The target was an ASCH domain-containing protein from Alkalicoccobacillus.

Target sequence: MQHTLELYDVPFYSIKSGRKTIEVRLNDQKMRSIQPNDILTFVYQKETIITTVVELLPYDSFLDLYQTIPFVEMDCENWTMHEMLAATYKFYTKSEEEKWGAVAIRITTAL

Starting minibinder sequence: SKMEEYLNKTFFVSFKVLKSGGRGEADIEELRKELKENGIEPPEEFFEEAKKAYEKAKKAKNFKKDLEGLVFLVSLDFVEEEARKNQ

Folding the sequences together gives this model.
Amino acid sequence: MQHTLELYDVPFYSIKSGRKTIEVRLNDQKMRSIQPNDILTFVYQKETIITTVVELLPYDSFLDLYQTIPFVEMDCENWTMHEMLAATYKFYTKSEEEKWGAVAIRITTAL
Amino acid sequence: SKMEEYLNKTFFVSFKVLKSGGRGEADIEELRKELKENGIEPPEEFFEEAKKAYEKAKKAKNFKKDLEGLVFLVSLDFVEEEARKNQ
Repeated sequence: MQHTLELYDVPFYSIKSGRKTIEVRLNDQKMRSIQPNDILTFVYQKETIITTVVELLPYDSFLDLYQTIPFVEMDCENWTMHEMLAATYKFYTKSEEEKWGAVAIRITTAL
Repeated sequence: SKMEEYLNKTFFVSFKVLKSGGRGEADIEELRKELKENGIEPPEEFFEEAKKAYEKAKKAKNFKKDLEGLVFLVSLDFVEEEARKNQ
């Protein structure tokens, strides 16, 4: 099955470079429809990156996710926990997090 | 923004004070004092949640990192509630 996600420029080029292998999202209905081996296409403006989903790792919260997954896998090696959480809550509310949880999506371009 | 500045000040003061307790005890009275000196007077619920965050971080593998995340969330909840009350 094929899915499309939009990205801002920084995370898009992080994936394109191969430095970012984990995409973090609210684990909403759309994310819960994604399965391993699905095609996940990232879009920034007129550019696309075709990836394959390797695994999906659900968590009850973004804090639990960030306490478990090394920041380097998101191309955020030198980020602090508070910077990561602050950036995350610019996109999602605490209400949404409590309802859906968070998900780490491992992707690859090698397949 | 004024909201981001308020959140940052609340977080950094709180993390600094609570971090200094190490795996000992949360110095809630020093926290109250330092926040007040920075113009921040949270309700008692904030201090209750900050103490819970500290106690949870004491049991964690990485005290400092976990305290940072938990104190940030307590600070965020407080600041968002203050914004809601004033709207």

All structures and binding effects described here were predicted by computation, and none was measured.

## Trial 1: E68L/F72W

The paired change E68L/F72W was strongly disfavored by the calculation. In the binder's fourth helix, Glu68 had rested against target Met81 and His82 and formed hydrogen bonds with the histidine's side chain and backbone, while binder Phe72 lay over target His82, Leu85 and Ala86. The variant could not be placed reliably on the target. Leucine cannot make those bonds and tryptophan may have been too bulky, but their effects were not separable.

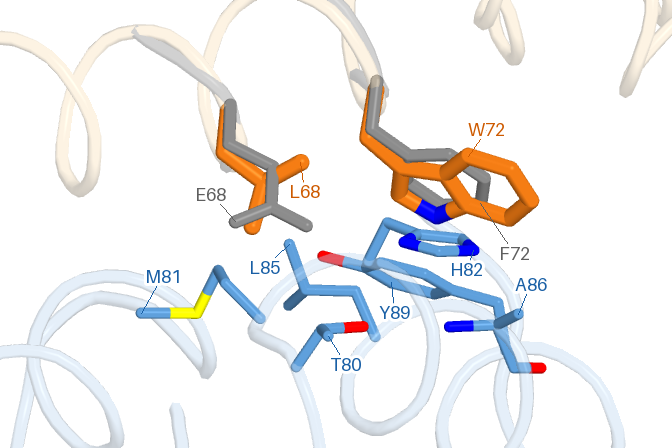
E68L/F72W overlaid on the earlier pose near target Met81, His82, Leu85 and Ala86, with old side chains gray, new ones orange and target residues blue. These views use one predicted model apiece and draw its polar contacts as dashes; the text counts only contacts that most of the models share.

## Trial 2: E49K/D66S

Predicted affinity increased with E49K/D66S, which became the running best. Binder position 49, in the third helix, had no consistent contact with the target as either residue. In the fourth helix, Ser66 preserved the hydrogen bond that Asp66 had made to target Gln67, though not the accompanying packing. A small neutral group may have suited this spot, but the charge reversal at position 49 could also have contributed.

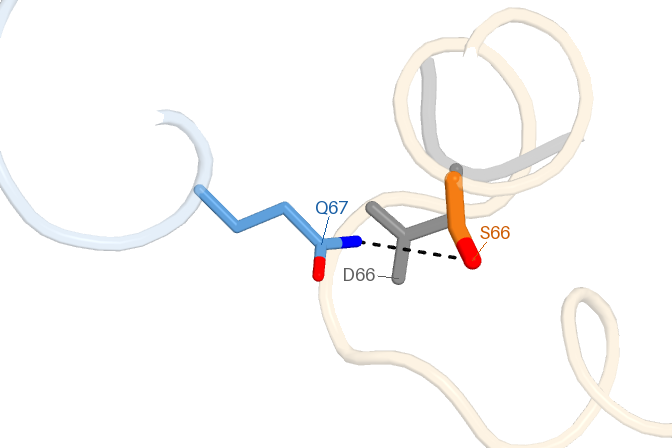
D66S beside target Gln67.

## Trial 3: K65L/E68L

K65L/E68L was expected to hurt binding greatly. Binder Lys65 had leaned on target Met81, and binder Glu68 had hydrogen-bonded to target Thr80 and His82. With leucine at both positions, no dependable binding mode emerged. This second setback involving E68L suggested that position 68 needed a hydrogen-bond acceptor, although neither trial tested that change alone.

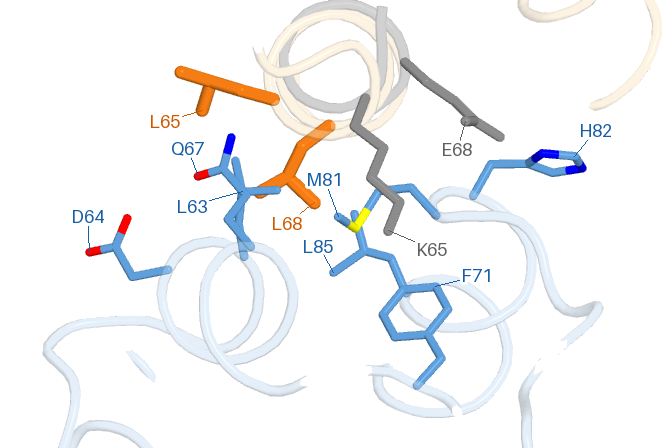
K65L/E68L superimposed on the earlier pose, near target Phe71, Met81 and His82.

## Trial 4: L70I

With L70I, predicted affinity decreased. Leu70, in the binder's fourth helix, had packed against target Leu63, whereas isoleucine only grazed it. The two side chains are equal in size and similarly hydrophobic, but isoleucine branches closer to the backbone, so this contact probably depended on shape.

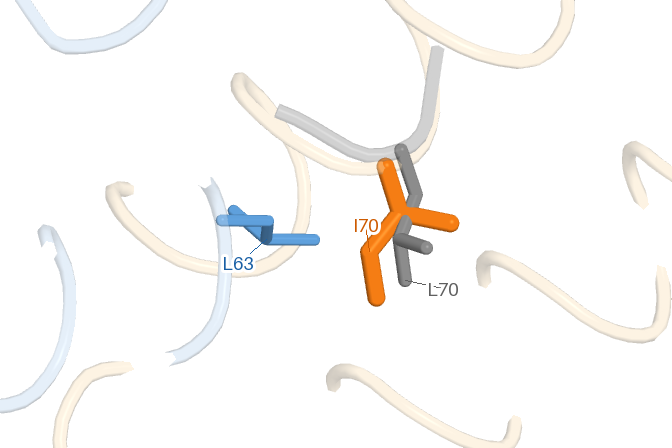
L70I next to target Leu63.

## Trial 5: E68D

The calculation favored E68D, and the change was carried forward. Binder Glu68 had hydrogen-bonded to target Thr80 and to both the side chain and backbone of target His82. Asp68 gave up the Thr80 bond, kept those to His82 and added one to the backbone of target Met81, still nestling against both residues. Met81 and His82 begin a target helix, where exposed backbone NH groups typically welcome a carboxylate. The shorter side chain plausibly held its charge in a better position to cap that helix.

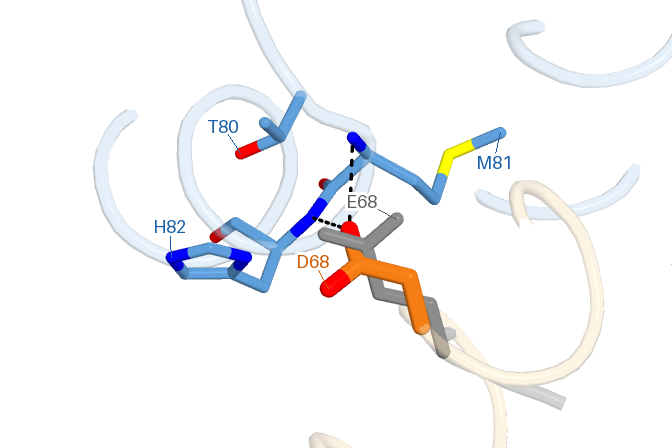
E68D with target Thr80, Met81 and His82.

## Trial 6: G69I/F72L

A large decrease in predicted affinity followed G69I/F72L. Binder Gly69 had lain just within reach of target Leu63, Met81 and Leu85, and binder Phe72 had covered target His82, Leu85 and Ala86. The variant's placement was too uncertain to assign new contacts. Isoleucine may have crowded the space left by glycine, leucine may have been a poor substitute for the ring, or both.

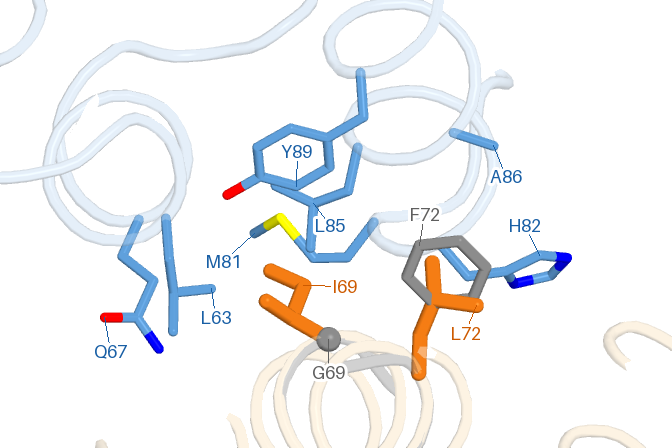
G69I/F72L laid over the earlier pose, among target Leu63, Met81, His82 and Leu85.

## Trial 7: R23K/F72Y

R23K/F72Y was expected to help, and both changes entered the running best. Binder residue 23, in a loop, made no lasting contact with the target before or after. Tyr72 covered target His82, Leu85 and Ala86 just as phenylalanine had, with no hydrogen bond to the target seen for its hydroxyl. Keeping the ring evidently preserved the fit, but the contacts did not explain the gain or show which change produced it.

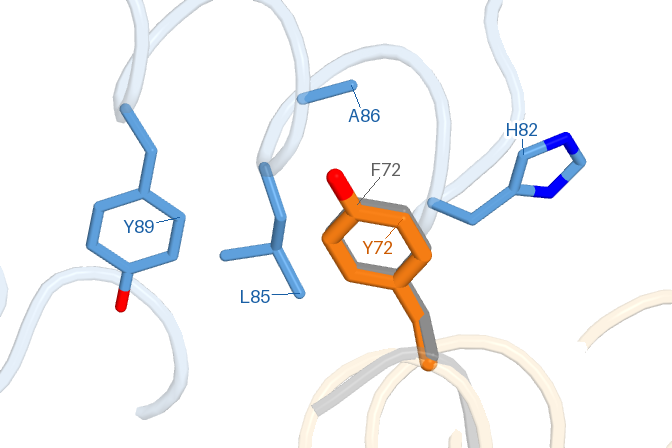
F72Y with target His82, Leu85, Ala86 and Tyr89.

## Trial 8: Y72L

Predicted affinity decreased sharply with Y72L. The leucine still met target His82 and Leu85 but, unlike tyrosine, did not reach Ala86. Elsewhere, binder Leu73 lost contact with target Leu63, and a new salt bridge between binder Asp77 and target Lys94 did not make up the difference. Hydrophobicity alone thus seemed insufficient at position 72, where a broad, flat ring probably matched the target helix better.

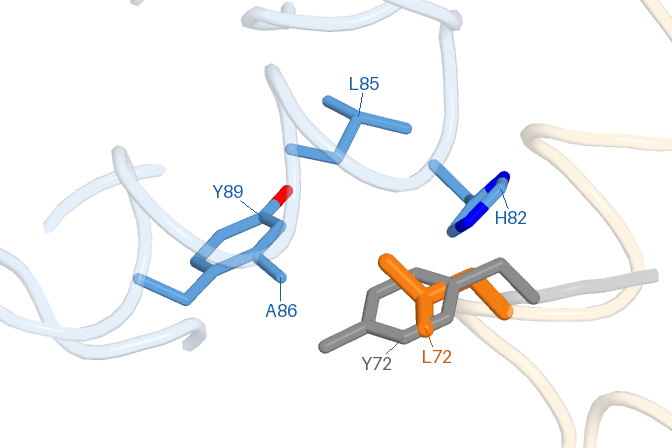
Y72L facing target His82, Leu85, Ala86 and Tyr89.

## Trial 9: G69Y/Y72S

The calculation heavily disfavored G69Y/Y72S. The binder settled into a different pose, in which Tyr69 replaced glycine's faint contacts with a hydrogen bond to target Gln67 and packing against target Met81. Binder Ser72 touched target Met81 and His82 but lacked tyrosine's contacts with Leu85 and Ala86. A ring placed one helical turn earlier apparently could not stand in for the one removed.

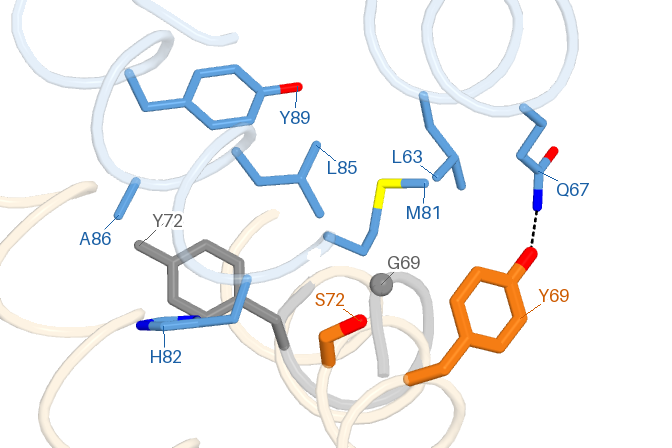
G69Y/Y72S near target Gln67, Met81, His82 and Leu85.

## Trial 10: D68G/Y72D

D68G/Y72D was expected to hurt severely. The changes removed both the carboxylate that had bonded to target Met81 and His82 and the ring that had covered target His82, Leu85 and Ala86, and no credible arrangement of the complex was obtained. Either loss could have been responsible, and glycine may also have loosened the binder's fourth helix.

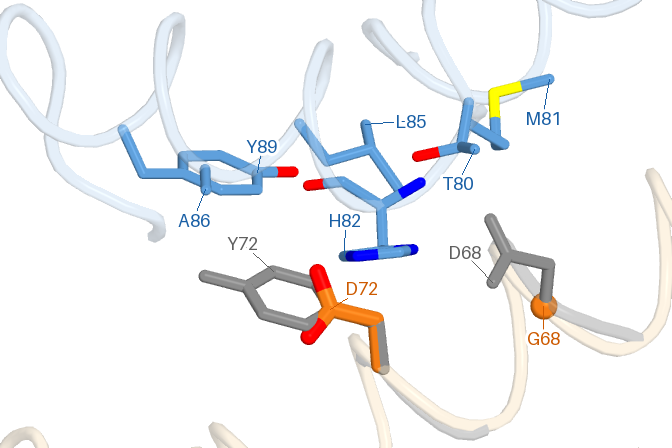
D68G/Y72D mapped onto the earlier pose, with target Met81, His82, Leu85 and Ala86.

## Trial 11: K65R/Y72S

For K65R/Y72S, predicted affinity decreased. Binder Lys65 had contacted target Phe71 and Met81; arginine kept the latter contact and hydrogen-bonded to the backbone of target Tyr66. Binder Ser72 touched and hydrogen-bonded to target His82 but no longer reached Leu85 or Ala86.

The surrounding interface also shifted. Binder Glu4 gained a salt bridge to target Lys90, while binder Leu7 packed against target His82 and binder Asn8 hydrogen-bonded to it. Binder Phe12 lost touch with that histidine, and the bonds from binder Ser66 to target Gln67 and from binder Asp68 to the target Met81 backbone disappeared. The new contacts may have partly offset the missing ring.

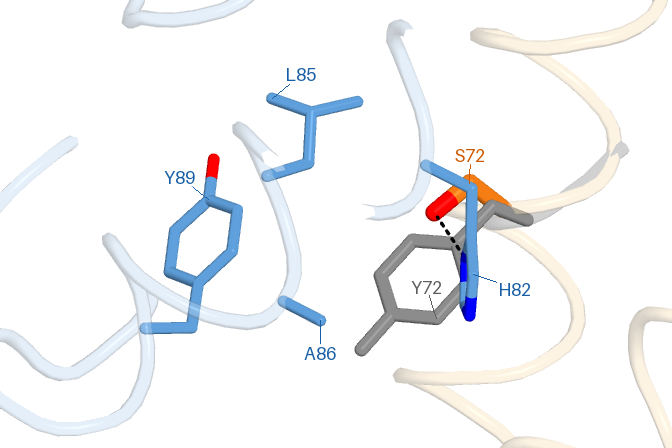
Y72S opposite target His82, Leu85, Ala86 and Tyr89.

## Trial 12: F11D/D68F

F11D/D68F was disfavored by a wide margin in the calculation. Phe11, in the binder's first helix, had rested on target His82, to which binder Asp68 was hydrogen-bonded. Exchanging the ring and the acid left the binder without a well-defined position on the target. Phenylalanine cannot take over a carboxylate's hydrogen bonds and aspartate offers little nonpolar surface, so both changes were plausible causes.

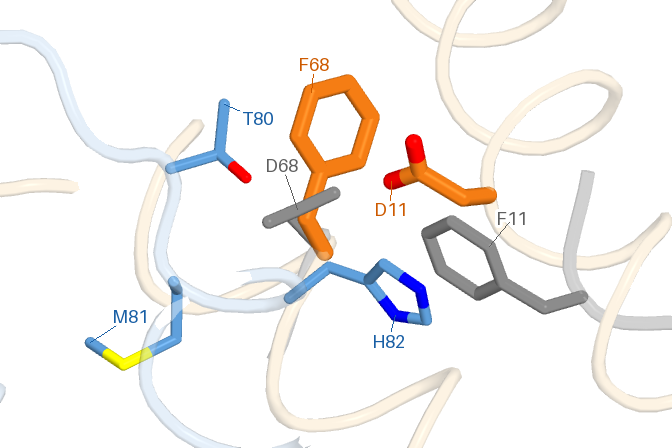
F11D/D68F with target Thr80, Met81 and His82.

## Trial 13: F11Y

The single change F11Y was expected to hurt. Binder Tyr11 retained phenylalanine's packing against target His82 and added a hydrogen bond to it, but the neighboring binder Phe12 lost its own contact with the histidine. The new bond may not have repaid that loss and the cost of drawing a hydroxyl out of water.

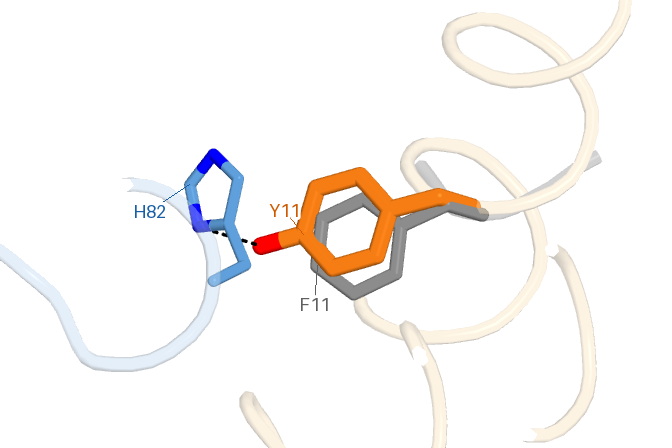
F11Y beside target His82.

## Trial 14: Y72D

Y72D brought a steep decrease in predicted affinity. Whereas tyrosine had spanned target His82, Leu85 and Ala86, the aspartate variant yielded no trustworthy model of the complex. Binder Asp68 was retained this time, so the change at position 72 was damaging by itself, probably because a short, charged side chain was ill suited to a largely nonpolar patch.

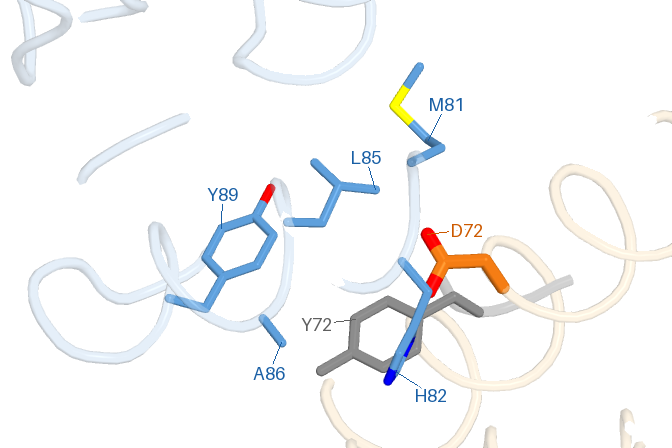
Y72D near target His82, Leu85 and Ala86.

## Trial 15: Y72R/E80D

The calculation strongly disfavored Y72R/E80D. Binder Tyr72 had lain along the target helix at His82, Leu85 and Ala86, while Glu80, farther along the binder's fourth helix, had only brushed target Lys94. No reliable contacts could be assigned to the variant. Replacing the ring with a flexible, charged chain seemed the likelier cause, given the earlier single changes at position 72, though a contribution from E80D could not be excluded.

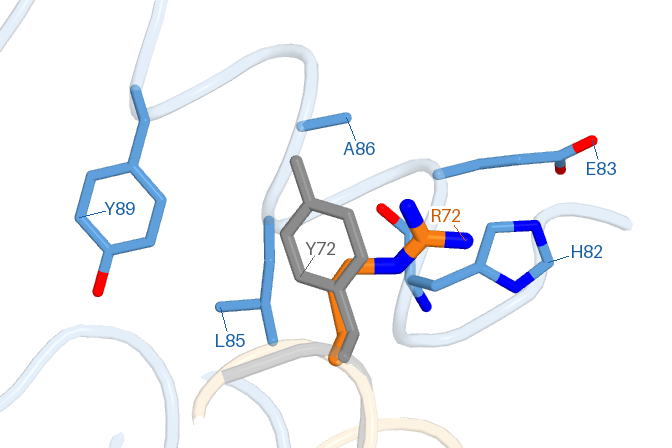
Y72R overlaid on the earlier pose, by target His82, Glu83, Leu85 and Ala86.

## Trial 16: K65S

K65S increased predicted affinity and was adopted into the running best. Binder Lys65 had packed against target Phe71 and Met81, whereas serine made only glancing contact with Met81. The hydrogen bond from binder Ser66 to target Gln67 was also lost, so the contacts did not account for the improvement. One possibility is that confining a long, charged lysine beside nonpolar residues had cost more than its packing returned.

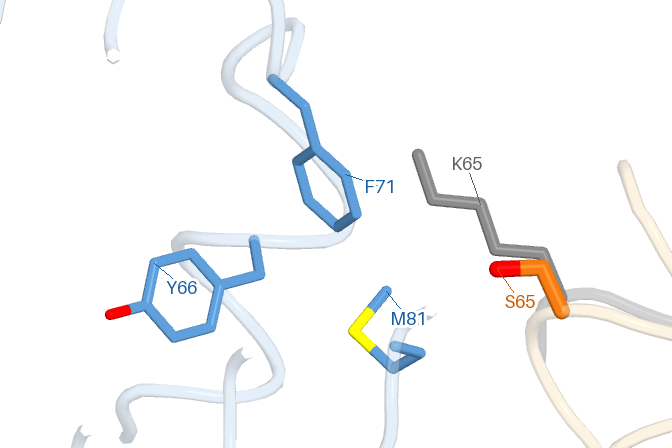
K65S with target Tyr66, Phe71 and Met81.

## Trial 17: D68Y/E80Q

D68Y/E80Q was expected to hurt greatly. Binder Asp68 had hydrogen-bonded to the backbone of target Met81 and His82 and to the histidine ring, while binder Glu80 had scarcely reached target Lys94. The variant's binding geometry remained unresolved. Putting a bulky neutral ring in place of the capping carboxylate was the more probable cause, although the two changes were not tested separately.

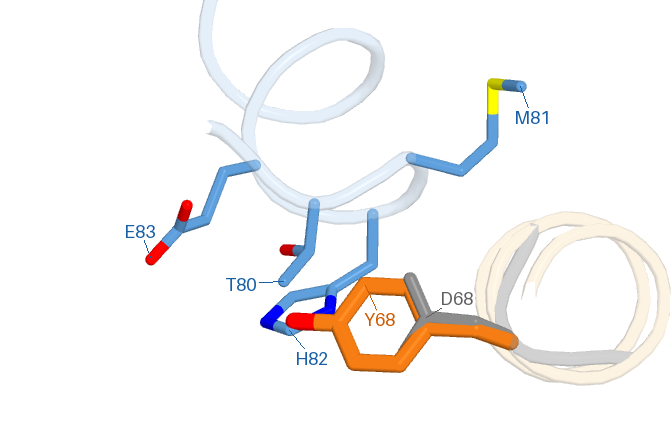
D68Y superimposed on the earlier pose, near target Thr80, Met81, His82 and Glu83.

## The final design and the target's preferences

The best design overall came from trial 16 and carried R23K/E49K/K65S/D66S/E68D/F72Y. Its predicted affinity was far higher than that of the starting design, and its interface was modelled with confidence.

Final sequence: SKMEEYLNKTFFVSFKVLKSGGKGEADIEELRKELKENGIEPPEEFFEKAKKAYEKAKKAKNFKSSLDGLVYLVSLDFVEEEARKNQ

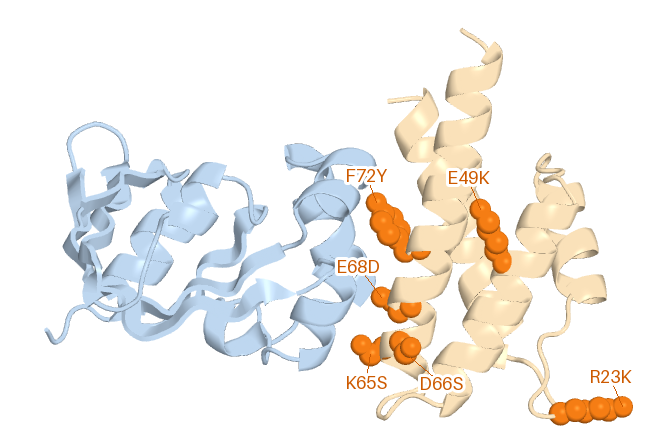
The whole final complex, with the target pale blue, the binder pale orange and side chains that differ from the start as orange spheres.

The predictions favored a binder organized around target His82 and its helix. At binder position 68 they preferred a carboxylate able to accept hydrogen bonds from the start of that helix, with aspartate ahead of glutamate. At position 72 they preferred a tyrosine or phenylalanine ring spanning target His82, Leu85 and Ala86. Binder Phe11 and Phe12 also flanked the histidine, and three binder leucines extended the nonpolar surface: Leu70 against target Leu63, Leu73 against target Leu63, Leu85 and Tyr89, and Leu76 against target Tyr89. Positions 12, 73 and 76 were never varied, so their roles rested on modelled contacts alone. Serine was favored over lysine at position 65, while serine at 66 was supported only as part of a pair.

The calculations argued against leucine or aspartate at position 72, isoleucine at 70 and tyrosine at 11. On the less direct evidence of paired changes, they also argued against removing the acid at 68, putting a bulky residue in place of Gly69, or using serine, arginine or tryptophan at 72. Overall, they favored a well-placed short acid and closely fitting nonpolar side chains over simply adding contacts.